Designing an antibody Fv against a fructose PTS EIIA domain

The target is the PTS EIIA type-2 domain of the fructose-specific EIIABC component from Mycoplasma pneumoniae: PLLSAELFFNWTAKDFKDKTSFLKQACRVLQDKNCIKEEQIALTALKEREAQITTGIMSKLALPHMQSATVLKPFVAVFKVNNVDWQSLDNQPVKLIFLIGVPKDQGNLHLEFISQFSKLMLQDEFANKVPNIRSFNGLINLIDSF

The starting binder is an antibody Fv: VH: QVQLQESGPGLVKPSETLSLTCTVSGFSSQSSLFHWVRQAPGKGLEWLGVITHNGRTFYNTPFTSRLTISVDTSKNQFSLKLSSVTAADTAVYYCARTMRFVIDHWGQGTLVTVSS VL: EIVLTQSPDFQSVTPKEKVTITCRASQSVFFSLHWYQQKPDQSPKLLIKHDSKLASGIPSRFSGSGSGTDFTLTINSLEAEDAATYYCQQLIFILFTFGQGTKLEIK

Here is the predicted structure of the unmutated complex.
Amino acid sequence: PLLSAELFFNWTAKDFKDKTSFLKQACRVLQDKNCIKEEQIALTALKEREAQITTGIMSKLALPHMQSATVLKPFVAVFKVNNVDWQSLDNQPVKLIFLIGVPKDQGNLHLEFISQFSKLMLQDEFANKVPNIRSFNGLINLIDSF
Amino acid sequence: QVQLQESGPGLVKPSETLSLTCTVSGFSSQSSLFHWVRQAPGKGLEWLGVITHNGRTFYNTPFTSRLTISVDTSKNQFSLKLSSVTAADTAVYYCARTMRFVIDHWGQGTLVTVSS
Amino acid sequence: EIVLTQSPDFQSVTPKEKVTITCRASQSVFFSLHWYQQKPDQSPKLLIKHDSKLASGIPSRFSGSGSGTDFTLTINSLEAEDAATYYCQQLIFILFTFGQGTKLEIK
Repeated sequence: PLLSAELFFNWTAKDFKDKTSFLKQACRVLQDKNCIKEEQIALTALKEREAQITTGIMSKLALPHMQSATVLKPFVAVFKVNNVDWQSLDNQPVKLIFLIGVPKDQGNLHLEFISQFSKLMLQDEFANKVPNIRSFNGLINLIDSF
Repeated sequence: QVQLQESGPGLVKPSETLSLTCTVSGFSSQSSLFHWVRQAPGKGLEWLGVITHNGRTFYNTPFTSRLTISVDTSKNQFSLKLSSVTAADTAVYYCARTMRFVIDHWGQGTLVTVSS
Repeated sequence: EIVLTQSPDFQSVTPKEKVTITCRASQSVFFSLHWYQQKPDQSPKLLIKHDSKLASGIPSRFSGSGSGTDFTLTINSLEAEDAATYYCQQLIFILFTFGQGTKLEIK
């Protein structure tokens, strides 16, 4: 329910120097889409979360997330990228990023999404296929087949 | 089948460095993570830290100043060094492997006693 | 800074009884909670992975349930060989934390 085609971005033609440069551009776009009020507040919250421990999980995915007053409504934004260094646990760059934002007083929704999605990632077939999806419909069809 | 075996001295003097080696046999994927976990006599399990096959490490917060985990890929070994030990570091030390964020293999464990 | 609190710390049990062990996390776990069995003088053994999935070779009398912060391990007809210490273990990405353990002894 949090996934939407309006928040699926194919950024494979863009080059990002590092995680921070990606997050800056993502926050700017999310402000333009009215997902967040202030891009700098969102950027700070996401960077603080990443500094605790990387959200780069196995299989070339990252799950940056925040709970912040700057988030207007709960959202999941999906970014297909060309190998961004996320300091991932398996030392592989990421190809697909799920950026999750939740307003300050609605903490359960992002935990439910992360938990549900992480359980899918524990299945080898899903984990091998999901970094290579090409579209929102492709992502949804893959999720639904599991 | 992956097998893990700990080795090293069973006795270490206070203030010295505890040093252990874990030898990995059988095939192990490059996506495997290798851990050190310890268990003081009569106590529960305590996670110390983790290393990837290519040497990237993450340590449990209380141990960040004293713990070094390293890997020698030519020997399929990873090691633990814990400096400035005290009697509180007396424990059975286990090496362990995770795949997909679950520990699915444990070594037999080796007791290290810190005593004068 | 994640703490897993198990209950009870110790329980004396009778064969054939149903036994329930709980694990409460101080924060919601993101990935999964796992359970390990450790018999005296042995290494721990994976019992239940990903909240409720039995590890290979584990008898069906064991089951796991729960989500968020509250998790339960159930033994539906205890056998004498189940006398052991049971640990819950959680993962937030790479941060591994064990509960303090629950020891089951046979009456």

The site combines helical target residues (including R49, I53, L111, I114, S115, S118 and L122), H65 on a strand, and loops spanning T54 to M58 and Q87 to Q92. Binder residues always carry the prefix VH or VL, and numbering is sequential along each chain. All structures and binding effects described here are computed, not measured.

1. If VH H53Y in CDR-H2 and VL I92L in CDR-L3 are introduced, the predicted verdict for binding is improvement. The starting Fv cannot be placed reliably on the target, whereas this variant can. Neither new residue makes a consistent contact, so direct interactions do not explain the gain. The variant becomes the incumbent, the best design so far and the base for further substitutions.

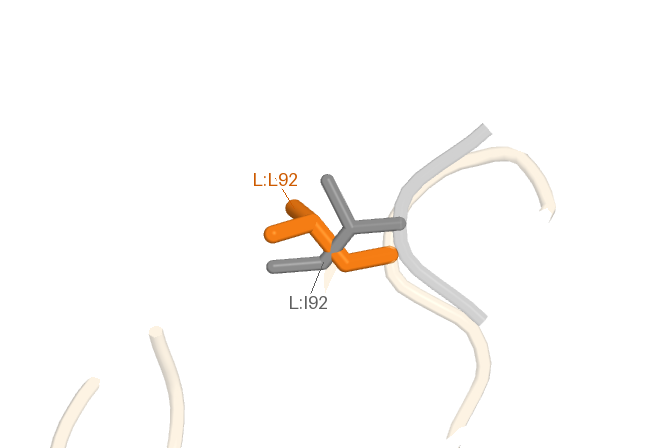
VL I92L, with the old side chain gray and the new one orange; target residues, blue in close-ups, are too distant to appear here. Here and below, any dashes link polar atoms that lie close in one sampled model; the text counts only contacts that most of the models share.

2. The model says that VH Q30T and VH L33A in CDR-H1, with VL V29A and VL F30N in CDR-L1, strengthen the interface. The pose shifts, the VH T30 backbone hydrogen-bonds to N91, and VH A33 grazes L89. The backbone bond to S115 passes from VL position 29 to VL N30, while the aromatic contact with L111 disappears. VH R56 gains a salt bridge to D85 as VL D51 loses one to K119. All four substitutions are kept, their contributions unresolved.

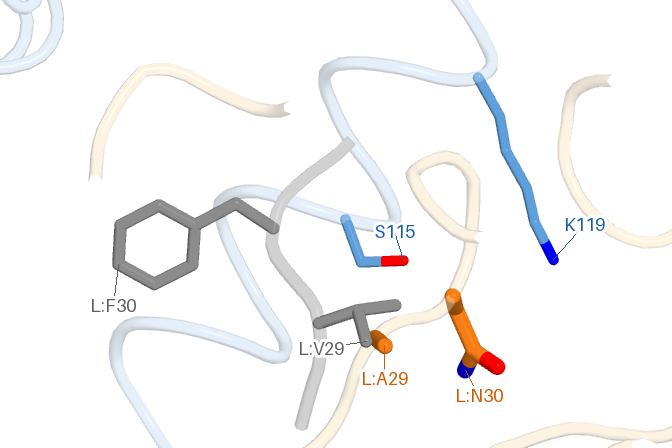
VL F30N and VL V29A near target S115 and K119, with the old binder superposed on the new pose.

3. Judged against the incumbent, the VH T98E variant's predicted hold is neither firmer nor looser. This CDR-H3 threonine has no regular partner, and glutamate only brushes L89, which offers nothing to its charge. New contacts from VL Q27 and VL F31 bring no net benefit, and threonine stays.

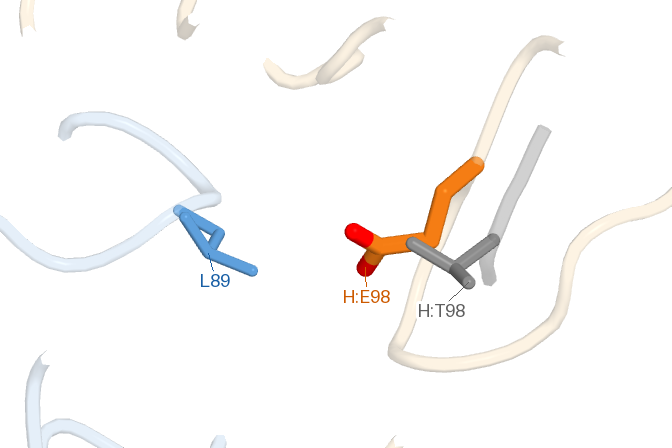
VH T98E beside target L89.

4. If VH N54S is introduced in CDR-H2, the computed verdict is probably impairment. Asparagine only skims N91, whereas serine hydrogen-bonds to it through both backbone and side chain. However, VH R56 loses its salt bridge to D85 and VH F58 leaves L89, which may outweigh the new bonds. The incumbent stands.

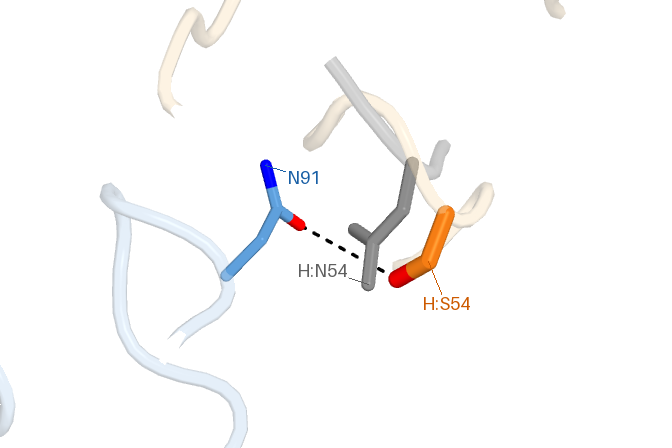
VH N54S beside target N91.

5. According to the model, VH R56Q in CDR-H2 and VL F31L in CDR-L1 leave the interface about as strong as before. Glutamine trades the D85 salt bridge for a hydrogen bond to Q87, and leucine lies against I57 and M58 where phenylalanine met S118. CDR-L3 loses packing against I53 and I114. Gains and losses appear to cancel, and the pair is not adopted.

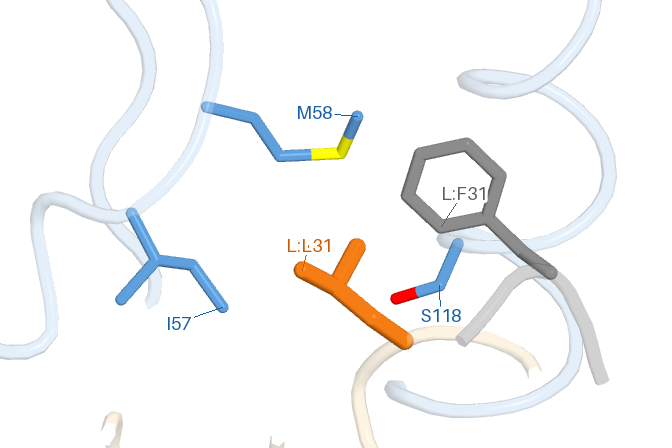
VL F31L with target I57, M58 and S118, the old binder superposed on the new pose.

6. Compared with the incumbent, the variant carrying VH T30Y, VH S31K, VH R56L and VH F101W has a looser predicted hold. The new CDR-H1 side chains both reach Q92, but leucine cannot preserve the D85 salt bridge. In CDR-H3, tryptophan keeps M58 while exchanging I57 for L122. The larger ring may fit this hydrophobic patch less well, although no single cause is isolated. All four are discarded.

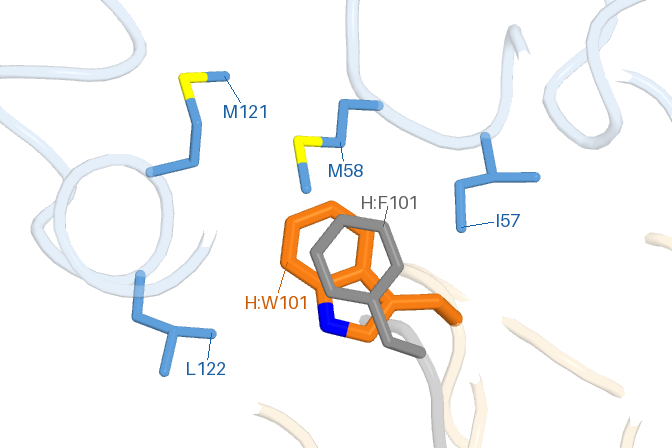
VH F101W among target I57, M58, M121 and L122.

7. If VL Q27W and VL S28T enter CDR-L1 and VL F96W enters CDR-L3, binding is expected to be essentially unchanged. VL W27 makes fuller contact with N108 and L111, VL T28 remains peripheral, and VL W96 covers I53 and L89 just as phenylalanine does. Extra aromatic surface seems to add little here, and the incumbent remains.

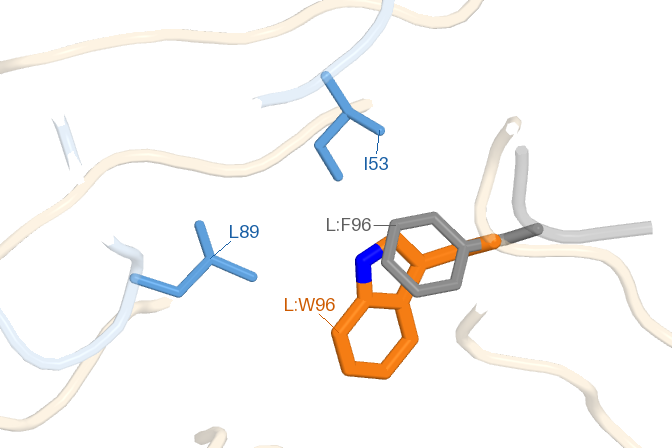
VL F96W against target I53 and L89.

8. The model says that VH N54T weakens the interface. The asparagine makes only glancing contact with N91, yet with threonine the Fv has no reliable placement. One possible reason is that asparagine, followed by VH G55, supports a turn that other side chains accommodate less readily. Asparagine is retained.

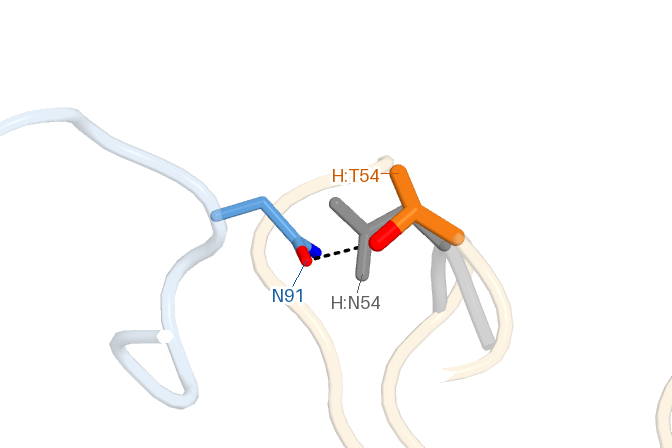
VH N54T near target N91.

9. Judged against the incumbent, the VL I94G variant's modelled hold is firmer. The CDR-L3 isoleucine only grazes R49, Q52 and I53, and glycine has no lasting contact, so the benefit appears indirect. Removing a branched side chain may let the loops settle differently: the VH S32 backbone now bonds to N91, VH F101 reaches S59, and VL F31 moves from S118 to I114, which VL F93 releases. This variant becomes the incumbent.

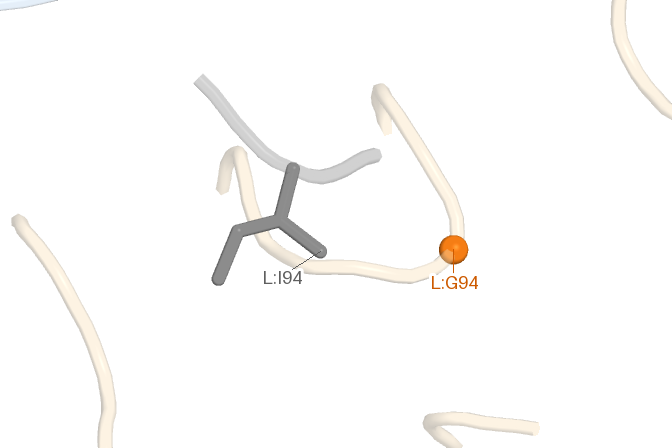
VL I94G, with the old binder superposed on the new pose and no target residue near enough to draw.

10. If VH R56Q, VH F58L and VL A29V are introduced, the predicted verdict is severe impairment. In the incumbent, VH R56 pairs with D85, VH F58 rests on I53 and T54, and VL A29 meets L111. The variant has no dependable pose. Since VH R56Q is tolerated in variant 5, suspicion falls on the lost CDR-H2 ring or the bulkier valine. None is kept.

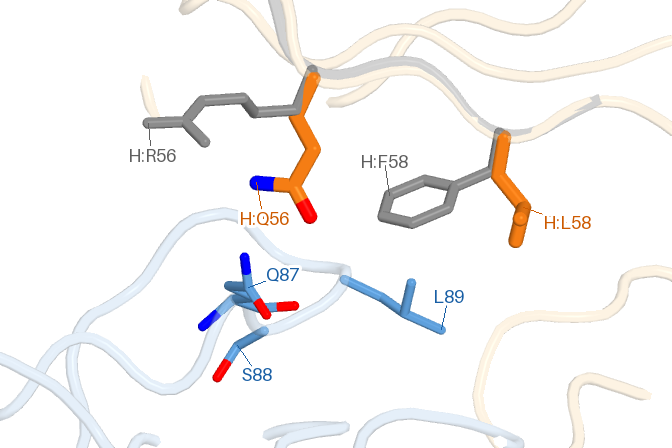
VH F58L and VH R56Q near target Q87, S88 and L89, the old binder superposed on the new pose.

11. In the model, VH A33I, VH N54L and VL A29L together weaken the interface. VH I33 meets L89 more fully, but VH L54 replaces a backbone hydrogen bond to N91 with simple packing, and VL L29 gives up L111. The Fv shifts, bringing CDR-H3 to L122 and D124 while CDR-H1 loses bonds to D90 and N91. Added bulk plausibly displaces the binder, and the incumbent stands.

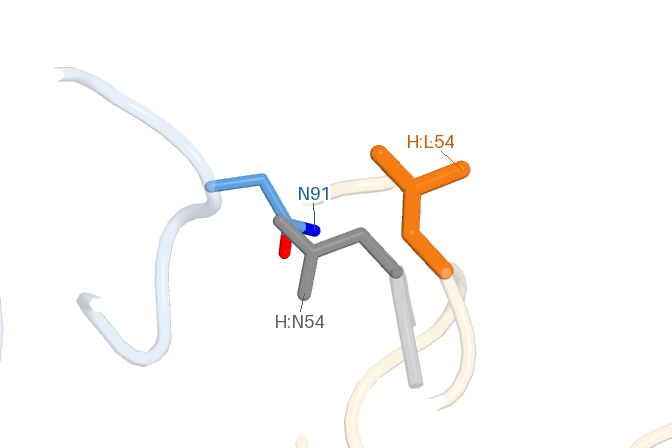
VH N54L beside target N91, with the old binder superposed on the new pose.

12. Set against the incumbent, the variant with VH Y53Q, VH N54Y, VL Q27E and VL L95Y is predicted to hold more loosely. VL E27 gains a hydrogen bond to N108, and VL Y95 lies against Q52 and I53. Both substituted CDR-H2 positions, however, lose backbone bonds to N91, and VH S31 detaches from D90. Those losses may dominate, and the set is dropped.

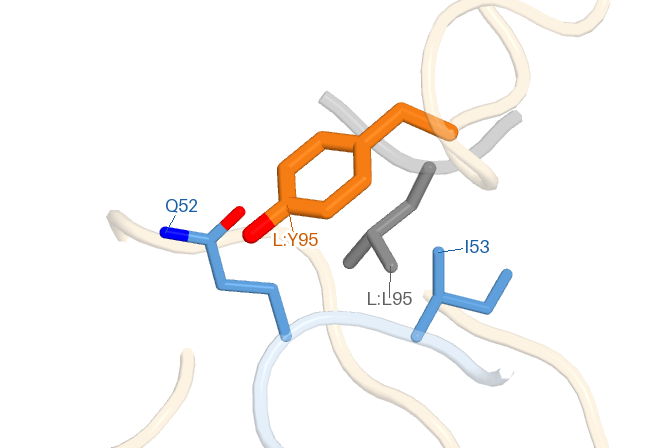
VL L95Y against target Q52 and I53.

13. If VH R56Q, VL F31L and VL F93L are introduced, the computed verdict is improvement. VH Q56 hydrogen-bonds to Q87 in place of the D85 salt bridge. VL L31 keeps I57 and M58 but exchanges I114 for S118, while VL L93 keeps H65 and leaves R49 and L111 for I114. The first two substitutions are neutral in variant 5, which suggests a role for VL F93L, but that comparison lacks VL G94 and cannot settle the credit. All three are carried forward.

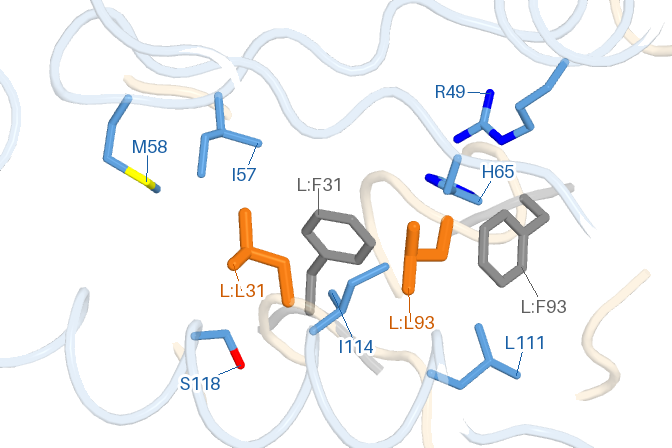
VL F31L and VL F93L among target R49, I57, M58, H65, L111, I114 and S118.

14. The model says that VH N54S with VH F101L weakens the interface. Serine again bonds to N91, and leucine preserves contact with I57 and M58 but not with L89 and D90. CDR-H1 also loses contacts from L89 to N91, while VH R100 gains a salt bridge to D124. Leucine may be too small to span both target loops, though serine is already suspect. Neither is adopted.

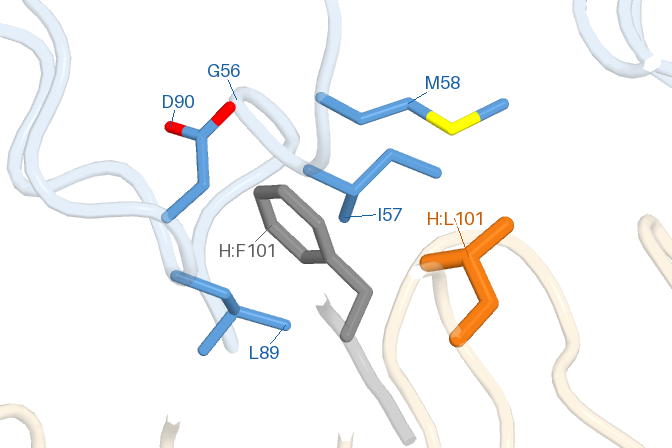
VH F101L among target G56, I57, M58, L89 and D90.

The best design is variant 13, which has a confidently modelled interface and is predicted to bind far better than the start. It carries VH Q30T, VH L33A, VH H53Y, VH R56Q, VL V29A, VL F30N, VL F31L, VL I92L, VL F93L and VL I94G.

Its sequence is: VH: QVQLQESGPGLVKPSETLSLTCTVSGFSSTSSAFHWVRQAPGKGLEWLGVITYNGQTFYNTPFTSRLTISVDTSKNQFSLKLSSVTAADTAVYYCARTMRFVIDHWGQGTLVTVSS VL: EIVLTQSPDFQSVTPKEKVTITCRASQSANLSLHWYQQKPDQSPKLLIKHDSKLASGIPSRFSGSGSGTDFTLTINSLEAEDAATYYCQQLLLGLFTFGQGTKLEIK

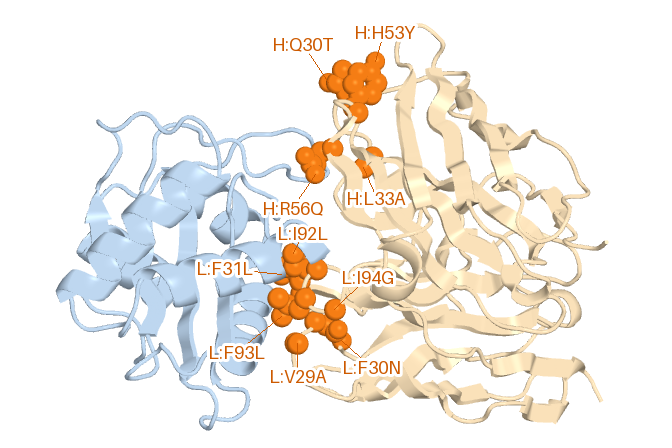
The final complex, with the target pale blue, the binder pale orange and side chains that differ from the start shown as orange spheres.

The predictions favor a binder that combines hydrogen bonds to D90 and N91 with hydrophobic cover over I53, I57, M58 and L89. VH T30, VH S31 and VH S32 supply those bonds, and polar VH Q56 adds one to Q87. Compact VH A33, VH V50 and VH T52 surround L89. Phenylalanine suits the bridging positions: VH F58, VH F101 and VL F96 each link the I53 to M58 segment with the Q87 to D90 segment.

Elsewhere in VL, the predictions favor modest side chains. VL L31, VL L92, VL L93 and VL L95 together cover I53, I57, M58, H65 and I114, with glycine preferred over isoleucine at VL position 94. Along the helix, VL A29 meets L111, the VL N30 backbone bonds to S118, and VL H50 rests against L122.

The predictions argue most consistently against replacing VH N54, despite its sparse contacts. On the less direct evidence of combined substitutions, they also discourage resizing VH F101, removing the VH F58 ring, enlarging VH A33 or VL A29, and gaining peripheral contacts at the expense of the bonds to D90 and N91.